User: What is the target here, and where on it does the binder sit? These are the sequences I have.
Target: MRILRLLLCCLIPCAGFAGDDVFPIGARSWGMAHAIIAQSARESIVNNVAGIAALQDPAFFAAYHSYHGFDGLSTVAFGAVLPIKKELTSGFSVQRFGDKAYNELSMGIGVAHRINRVSLGIKVNYRQIAALTPSLSISRHAVVIEMGGLVQLSSSLYMGAHIYNLTQSGKSETDLQQIPTILRVGFMYSPSSVIRLSTELVKNTDDPMSLRYGLEYEVVPHLFLRTGFSTKPRIAHAGIGFNARNFSIDYALSSHTQLGISHHFTLAYRPLKEKKS
Starting minibinder: MEDKEEKFFLDQFVSNPELMELVKKFFKKNPEIKFKIKNGEKLSEKEQEKLLKFFFKMKRKFARNLSSEESRILFYIFLKLVFKNFEKFEKIIQ

Predicted starting complex, target first:
């Protein structure tokens, strides 16, 4: 049965159901209502690939997201950013949503380059949807291309843009849902070294526009508080984070009026070279 | 099935007669699929494709008034209900 399922996956390369966009990854991102398109962070490999270009050190992260208290509704993710040389960085990510009965997998490799104040990136993802029940045993897959941009407009202001599913595929004869094209544009303003304000506009081809707002405040060195709000759906977010030299830990809550509270966790590791004095 | 999951699902279906009719019509036109799901029998490849087309049509209808996150969660609940508790599902769409 496993061999047959693998063969079926190989035989249906382009006509399968791929699902929607992936969930945003990272508790910091969730704590800021996902208004993070204009930010440069290790999680940018999933959220806006252009944001990894300026990263100078390798970084790894693992994230866990539990949605609304529903059993089996969770995401586990892992990612890494690996600088190739100054201003040129590659990365990869893996994330899996769901449980044994239904799950969505996304795996991708991306690269980003910064020239002066402008960063551009591209990421290629493999998406797989699997449903396994007594009556249904099916697997579908697709390839999704993402592109992103990040521009430093001033010393304290950044602008980001991102497109998910750049190559819109036509409808399959199975009438399966096509992966939507998602456009995101946003800004991040840092009026000081301890405050970040972010906003983001999101347009999914199938959804109304959504506005997202985020605030991050470094209360004391290494300790961060976060809050955010989105308009569609209306969700309030709060988060806390701790950044040491070699690791960080982030946690966030999201409150949906109908679906309940979600919990988000991220652990990250940054191997740093020994500093010479 | 959790009471919160059932309540969210009910709110979407009760408030949308089009969705209820779509579900009723599908299972009325496909009694073999209905029978196999109720008995836990494996669907043929053709039957699985037909069922998947129906599920994605339903997901598209859910998405009219919901975000992508909400519609994906509702779709997951719908799958769970249909395949793990079909008796409760039938009671809901009755």
């Amino acid at each position: 049965m496993r061999i047959l399922r693998l063969l079926l996956c190989c035989l249906i390369p382009c006509a399968g159901f791929a699902g929607d966009d992936v969930f945003p990854i990272g508790a910091r991102s969730w704590g800021m209502a996902h208004a993070i398109i204009a930010q440069s962070a290790r999680e940018s490999i999933v959220n806006n690939v252009a944001g990894i270009a300026a990263l100078q050190d390798p970084a790894f992260f693992a994230a866990y997201h539990s949605y609304h208290g529903f059993d089996g509704l969770s995401t586990v993710a892992f990612g890494a950013v690996l600088p190739i040389k100054k201003e040129l960085t590659s990365g990869f990510s893996v994330q899996r949503f769901g449980d044994k009965a239904y799950n969505e997998l996304s795996m991708g490799i991306g690269v980003a380059h910064r020239i002066n104040r402008v960063s551009l990136g591209i990421k290629v993802n493999y998406r797989q949807i699997a449903a396994l029940t007594p009556s249904l045993s099916i697997s579908r897959h697709a390839v999704v291309i993402e592109m992103g941009g990040l521009v430093q407009l001033s010393s304290s202001l950044y602008m980001g843009a991102h497109i998910y599913n750049l190559t819109q595929s036509g409808k399959s004869e199975t009438d399966l849902q096509q992966i939507p094209t998602i456009l995101r544009v946003g800004f991040m303003y840092s009026p000081s070294s301890v405050i970040r304000l972010s906003t983001e506009l999101v347009k999914n081809t199938d959804d109304p526009m959504s506005l997202r707002y985020g605030l991050e405040y470094e209360v004391v060195p290494h300790l961060f508080l976060r809050t955010g709000f989105s308009t569609k759906p209306r969700i309030a977010h709060a988060g806390i984070g701790f950044n040491a030299r070699n690791f960080s830990i982030d946690y966030a809550l999201s409150s949906h009026t109908q679906l309940g509270i979600s919990h988000h966790f991220t652990l990250a590791y940054r191997p740093l070279k020994e500093k010479k004095s | 099935m959790e009471d919160k999951e059932e309540k969210f699902f009910l709110d979407q279906f009760v408030s949308n007669p089009e969705l209820m009719e779509l579900v009723k019509k599908f299972f009325k036109k496909n009694p073999e699929i209905k029978f196999k799901i109720k008995n836990g029998e494996k669907l043929s490849e053709k039957e699985q494709e037909k069922l998947l087309k129906f599920f994605f049509k339903m997901k598209r209808k859910f998405a009219r008034n919901l975000s992508s996150e909400e519609s994906r969660i509702l779709f997951y609940i719908f799958l769970k209900l249909v395949f793990k508790n079909f008796e409760k599902f039938e009671k809901i769409i009755q």

Expert: The target is a PorP/SprF-type membrane protein from Cytophagales, part of the type IX secretion system, which exports proteins across the outer membrane of certain bacteria. The sequence may be one domain of it.

The site is built from strands and loops. Its greasy part includes the target's Phe17, Phe23, Phe70, Tyr102 and Leu259. Around these lie acids (Asp20, Asp21, Asp99, Glu104), a base (Arg140) and two histidines (His68, His256). Ser135, in a loop, offers its backbone for hydrogen bonding. The 94-residue binder meets all this mainly through helices 1, 4 and 5, plus the loop before helix 4.

Every structure and every effect on binding discussed here is computed from models; none has been tested in the laboratory.

User: Take the loop before helix 4 first. What happens with L43R, made together with I37T in helix 3?

Expert: In the starting design, which is the current lead, binder Leu43 packs against target Ser135 and shares a backbone-to-backbone hydrogen bond with it. Ile37 only grazes the same serine. The double variant is predicted to be strongly deleterious, so the lead stands. The model no longer places the binder reliably, so there are no new contacts to interpret. One plausible factor is the swap of a greasy side chain for a large charged one at position 43, but the two substitutions are not separated.

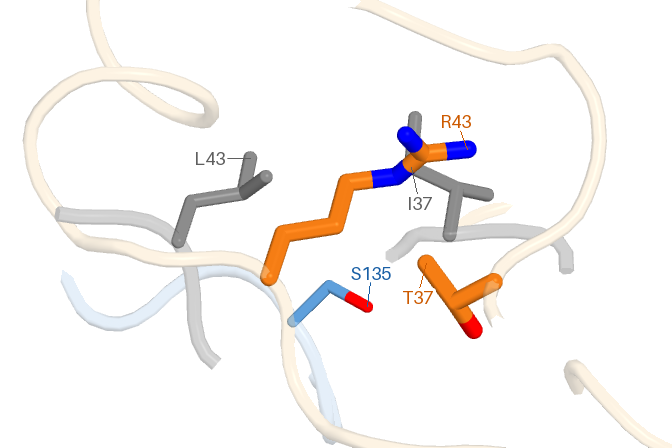
L43R and I37T, with the variant laid onto the earlier design's pose, near target Ser135. In every panel, a dashed line is a polar contact in that particular model; only those that persist from model to model count as bonds in the text.

User: Now the middle of helix 4. What does F56M do on its own?

Expert: Phe56 lies against target Leu176 and Gln177. Replacing it with methionine is predicted to be neutral, and the lead is kept. Met56 still reaches Leu176 and now also touches Asp175, while the salt bridge between binder Glu49 and target Arg140 disappears from the model. Both side chains are large and nonpolar, which probably explains why the exchange costs so little.

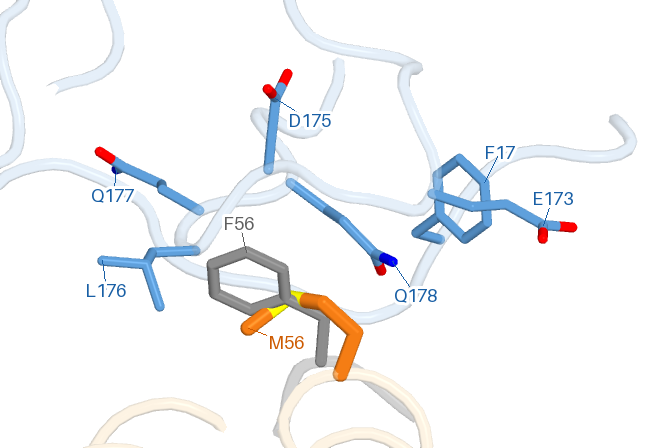
F56M beside target Phe17, Glu173, Asp175, Leu176, Gln177 and Gln178.

User: And E5P, in helix 1?

Expert: Glu5 rests its side chain on target Phe70. The proline variant is a better predicted binder and becomes the current lead. Pro5 keeps Phe70 and adds His68, and elsewhere binder Lys80 forms a salt bridge with target Asp99. A likely reason is that a compact, uncharged side chain suits this aromatic surface better than an acid does. As the only substitution, E5P can take the credit.

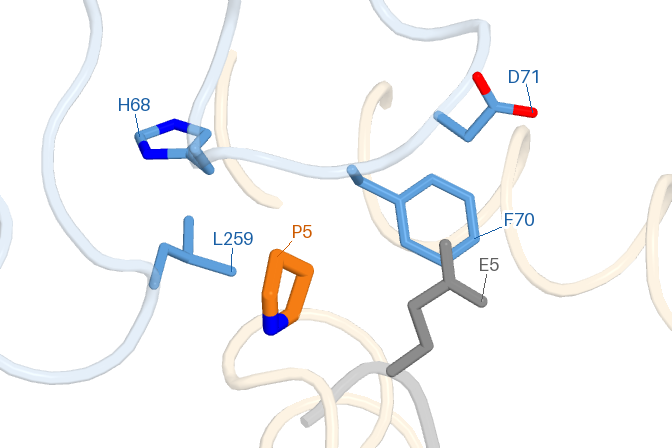
E5P against target His68, Phe70, Asp71 and Leu259.

User: With Pro5 in place, what about E41R, A63V and E69K together?

Expert: Glu41, in the loop, uses its backbone to hydrogen-bond target Ser135. Ala63, in helix 4, has no steady contact, and Glu69, in helix 5, packs on target Pro233. The triple variant is predicted to be deleterious and is not carried forward. Arg41 keeps the backbone bond and Val63 makes only slight contact with target Ala18, but Lys69 ends up near target Arg212. Two positive charges close together are a reasonable suspect, though the variant cannot show which substitution does the harm.

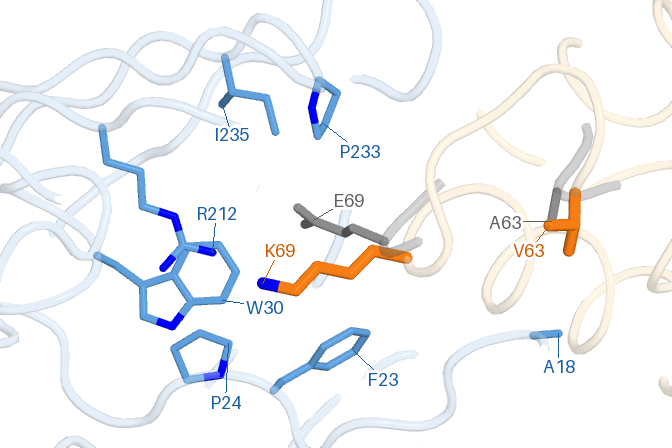
E69K and A63V near target Ala18, Phe23, Pro24, Trp30, Arg212, Pro233 and Ile235.

User: Next, K36F with R72Y. What does Arg72 do before the change?

Expert: A great deal. From helix 5, Arg72 forms a salt bridge with target Glu104, hydrogen-bonds the backbone of Asp21 and packs on Phe23, although target Arg127 sits close by with the same charge. Lys36, in helix 3, contributes a backbone hydrogen bond to Ser135. This pair makes a poorer predicted binder, and the lead is unchanged. Phe36 keeps the backbone bond. Tyr72 gains packing on Phe17, Phe23 and Phe97 and hydrogen-bonds Glu104, but it cannot replace arginine's positive charge. That loss may outweigh the extra aromatic contact, with the caveat that the two substitutions came together.

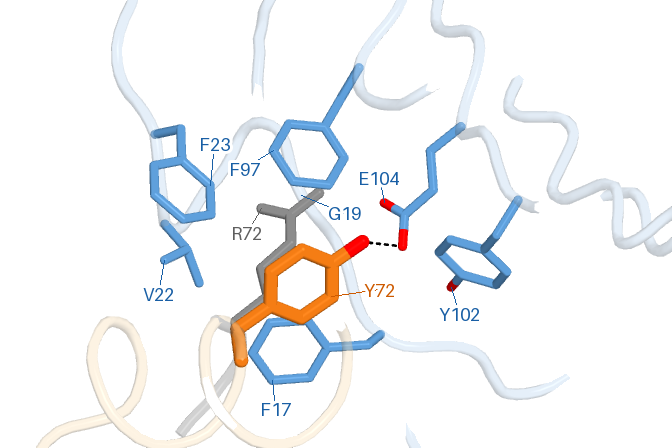
R72Y among target Phe17, Gly19, Val22, Phe23, Phe97, Tyr102 and Glu104.

User: Back to the loop: what about G40L alone?

Expert: Gly40 has only light contact with target Pro134 and Ser135. Leucine here is predicted to be deleterious, so glycine stays. Leu40 packs on target Leu132, but the backbone hydrogen bonds from Lys36, Glu41 and Leu43 to Ser135 all vanish. The likely reading is that the bulky, greasy side chain gains one contact at the expense of that shared anchor.

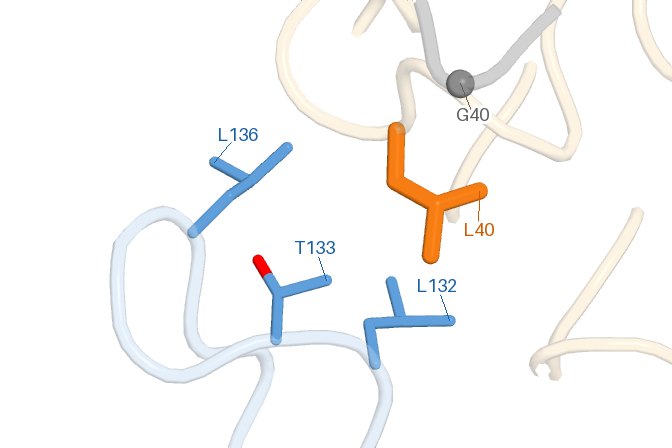
G40L near target Leu132, Thr133 and Leu136, with the old binder laid onto the new pose.

User: What about F9L, L52F and A63M in one variant?

Expert: Phe9, in helix 1, has no steady target contact, and neither does Ala63. Leu52, in helix 4, packs on target Ile138. Together the three substitutions are predicted to be beneficial, and this variant becomes the current lead. Leu9 still touches nothing steadily. Phe52 spreads over Ile129, Leu136, Ile138 and Leu176, and Met63 reaches Ala18 and Asp206. Larger nonpolar side chains covering more of the target's surface would fit the gain, but how it divides among the three is unknown.

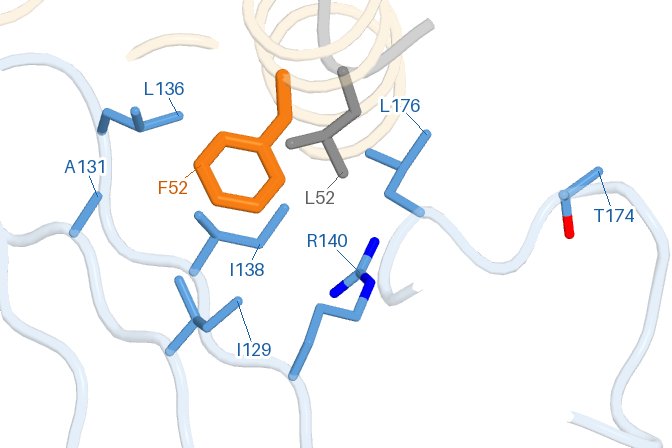
L52F against target Ile129, Ala131, Leu136, Ile138, Arg140, Thr174 and Leu176.

User: Now Q48S and E70M. What do those two residues hold?

Expert: In helix 4, Gln48 packs on target Leu136 and its side chain hydrogen-bonds the backbone of Ser137. In helix 5, Glu70 hydrogen-bonds His256 and packs on Pro233. The combination is predicted to be strongly deleterious and is dropped. Ser48 barely reaches its neighbours, Met70 packs on His256 and Leu259 without a hydrogen bond, and the whole binder shifts on the target. Losing two polar links at once is a plausible cause, with the blame unassigned between them.

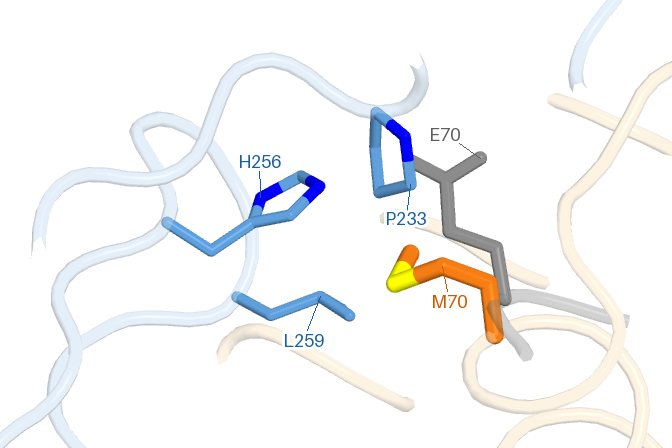
E70M beside target Pro233, His256 and Leu259.

User: And K59F, R60A and E70L?

Expert: Lys59, in helix 4, forms a salt bridge with target Asp20, and its neighbour Arg60 packs on Phe17. Glu70 has the same partners as before, His256 and Pro233. This variant, too, is a far poorer predicted binder, and the lead holds. The model gives no dependable placement, so the replacements' contacts cannot be read. All three substitutions remove a charged side chain from a site rich in polar partners, which may be the problem, but none is isolated.

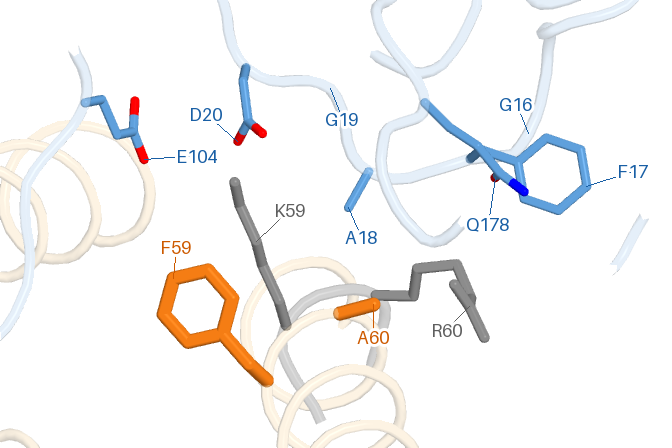
K59F and R60A, with the variant laid onto the earlier design's pose, near target Gly16, Phe17, Ala18, Gly19, Asp20, Glu104 and Gln178.

User: I73L looks much gentler. How does it fare?

Expert: Ile73, in helix 5, packs on target His68 and Leu259. Despite the similarity of the side chains, the leucine variant is predicted to be strongly deleterious, and isoleucine is retained. Leu73 turns to target Phe23, Leu73 and Phe97 instead, losing both earlier partners. Size and polarity are nearly identical, so the difference presumably lies in the branching of the side chain; the contacts alone do not explain so large a drop.

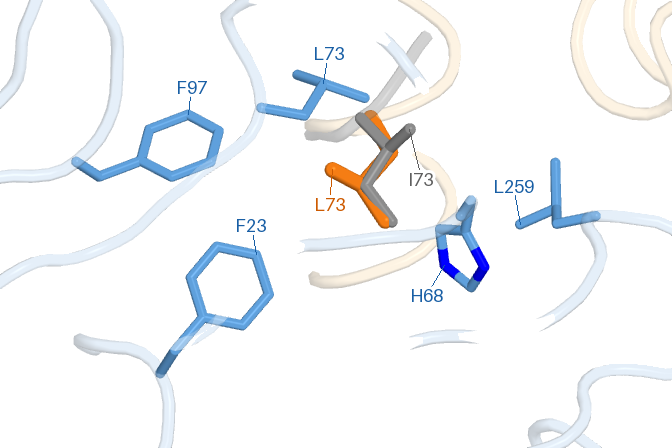
I73L near target Phe23, His68, Leu73, Phe97 and Leu259.

User: What if F56M returns, this time with L79F?

Expert: In the current lead, Phe56 packs on target Ile129 and Leu176, while Leu79, in helix 5, packs on Tyr102. The pair is a better predicted binder and becomes the new lead. Met56 now touches Phe17 and Gln177. Phe79 keeps Tyr102 and adds Ala101, Ala131, Thr133 and Leu136. The wider reach of an aromatic ring probably helps. F56M alone was neutral in the starting design, which hints that L79F matters more, but L79F is never tested by itself.

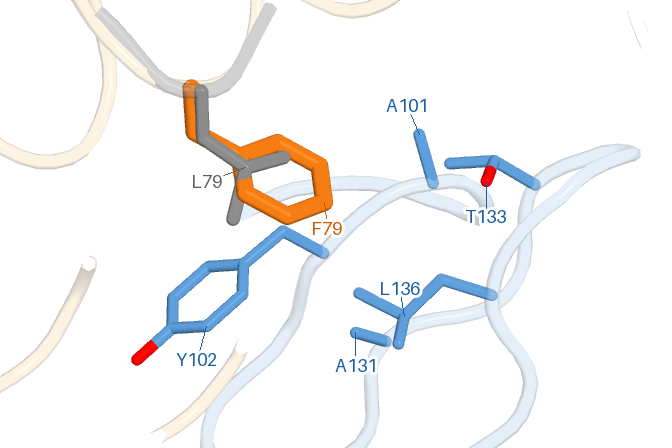
L79F against target Ala101, Tyr102, Ala131, Thr133 and Leu136.

User: On that lead, what about E70T, I73L and K80H, all in helix 5?

Expert: Glu70 again holds His256 and Pro233, and Ile73 packs on Phe23, His68 and Leu259. Lys80 forms a salt bridge with target Asp99, hydrogen-bonds the backbone of Asp71 and packs on Phe70. The triple variant is predicted to be deleterious and is set aside. Thr70 keeps the bond to His256 but not the packing on Pro233. Leu73 holds Phe23 and Leu259, gains Tyr67 and Phe70, and loses His68. His80 keeps only a hydrogen bond to Asp99. I73L was harmful alone in an earlier lead, so it may contribute here, but the shares remain unknown.

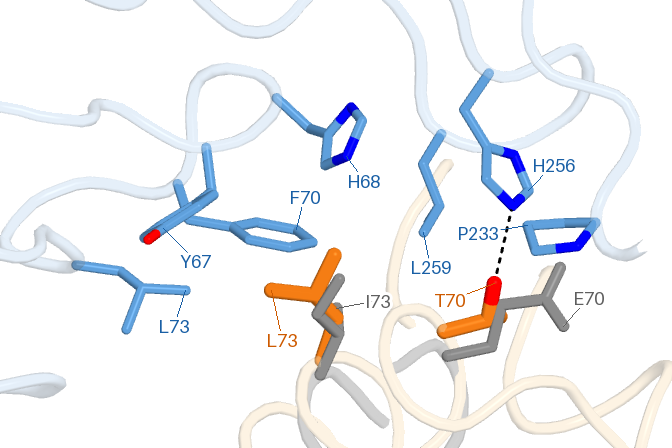
I73L and E70T near target Tyr67, His68, Phe70, Leu73, Pro233, His256 and Leu259.

User: Then G40Q with Y76W?

Expert: Gly40 makes its usual light contact with Pro134 and Ser135. Tyr76, in helix 5, is far busier: it packs on Phe70, Gly72, Leu73, Gly98, Asp99 and Tyr102, and hydrogen-bonds both Asp99 and the backbone of Gly72. The pair is predicted to be neutral, and the lead does not change. Gln40 packs on Pro134. Trp76 keeps Phe70, Leu73, Asp99, Tyr102 and the bond to Asp99, but loses the one to Gly72. Tryptophan is also a large aromatic able to hydrogen-bond, which probably explains the tolerance.

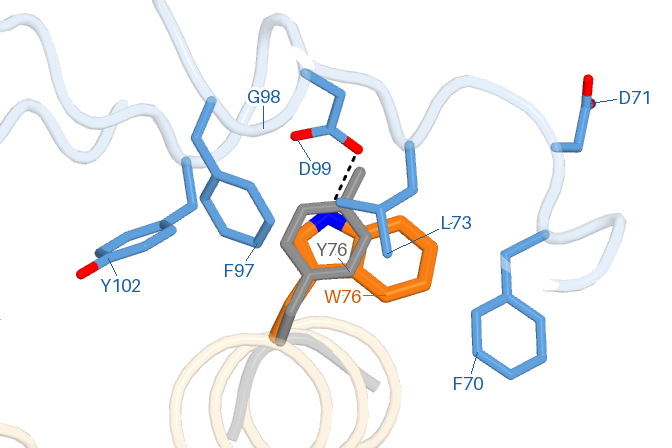
Y76W among target Phe70, Asp71, Leu73, Phe97, Gly98, Asp99 and Tyr102.

User: And G40Q without the tryptophan?

Expert: The starting point is the same Gly40, lightly touching Pro134 and Ser135. By itself the glutamine makes essentially no predicted difference, so glycine is kept. Gln40 packs on Pro134, and Phe52 loses its contact with Phe17. Unlike Leu40, this polar side chain leaves the backbone bonds to Ser135 in place, a likely reason it is tolerated.

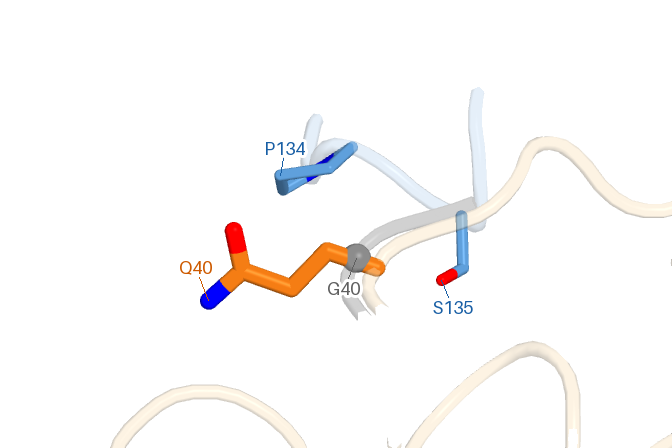
G40Q beside target Pro134 and Ser135.

User: So which design is the overall best, and how does it differ from the start?

Expert: It is the lead set by F56M with L79F. It carries E5P, F9L, L52F, F56M, A63M and L79F, and is predicted to bind far better than the starting design.
Final design: MEDKPEKFLLDQFVSNPELMELVKKFFKKNPEIKFKIKNGEKLSEKEQEKLFKFFMKMKRKFMRNLSSEESRILFYIFFKLVFKNFEKFEKIIQ

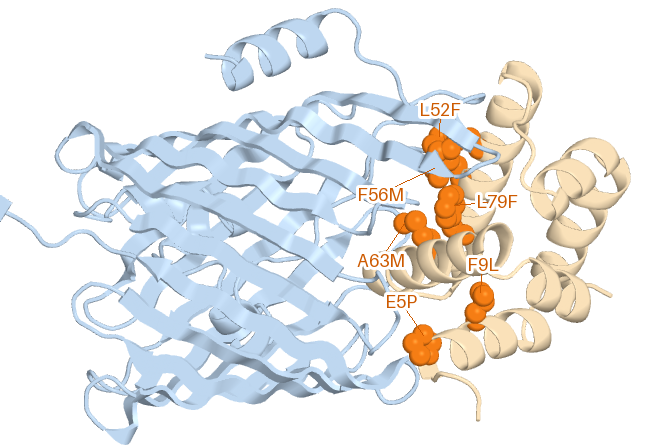
The whole final complex, with the target in pale blue, the binder in pale orange and the side chains that differ from the start as orange spheres.

User: What does this target want from a binder, then?

Expert: The predictions favor broad nonpolar side chains over its greasy strands: Phe at 52 and 79, though both arrived in combinations. Position 56 accepts Phe or Met. Position 5 favors compact, uncharged proline beside His68 and Phe70, the clearest single gain. Position 73 favors isoleucine; leucine does worse alone and again in company. Position 76 suits a large aromatic that can hydrogen-bond Asp99, with Tyr and Trp about equal.

Around that core, charges should match their partners. Lys59 faces Asp20, Lys80 faces Asp99, Arg72 faces Glu104 and Glu49 faces Arg140. Glu70 serves His256, and Gln48 reaches the backbone of Ser137. Variants that replace Lys59, Glu70, Arg72, Lys80 or Gln48 are all predicted to be worse, but always in combinations, so each residue's own weight is uncertain.

The loop should keep its backbone bonds to Ser135. Position 40 tolerates Gly or Gln but not Leu, and Leu43 is best left alone, since its only replacement, Arg, fails alongside I37T. Things to avoid are a bulky greasy residue at 40, the loss of charged partners around the rim and, more tentatively, a positive charge at 69 near Arg212.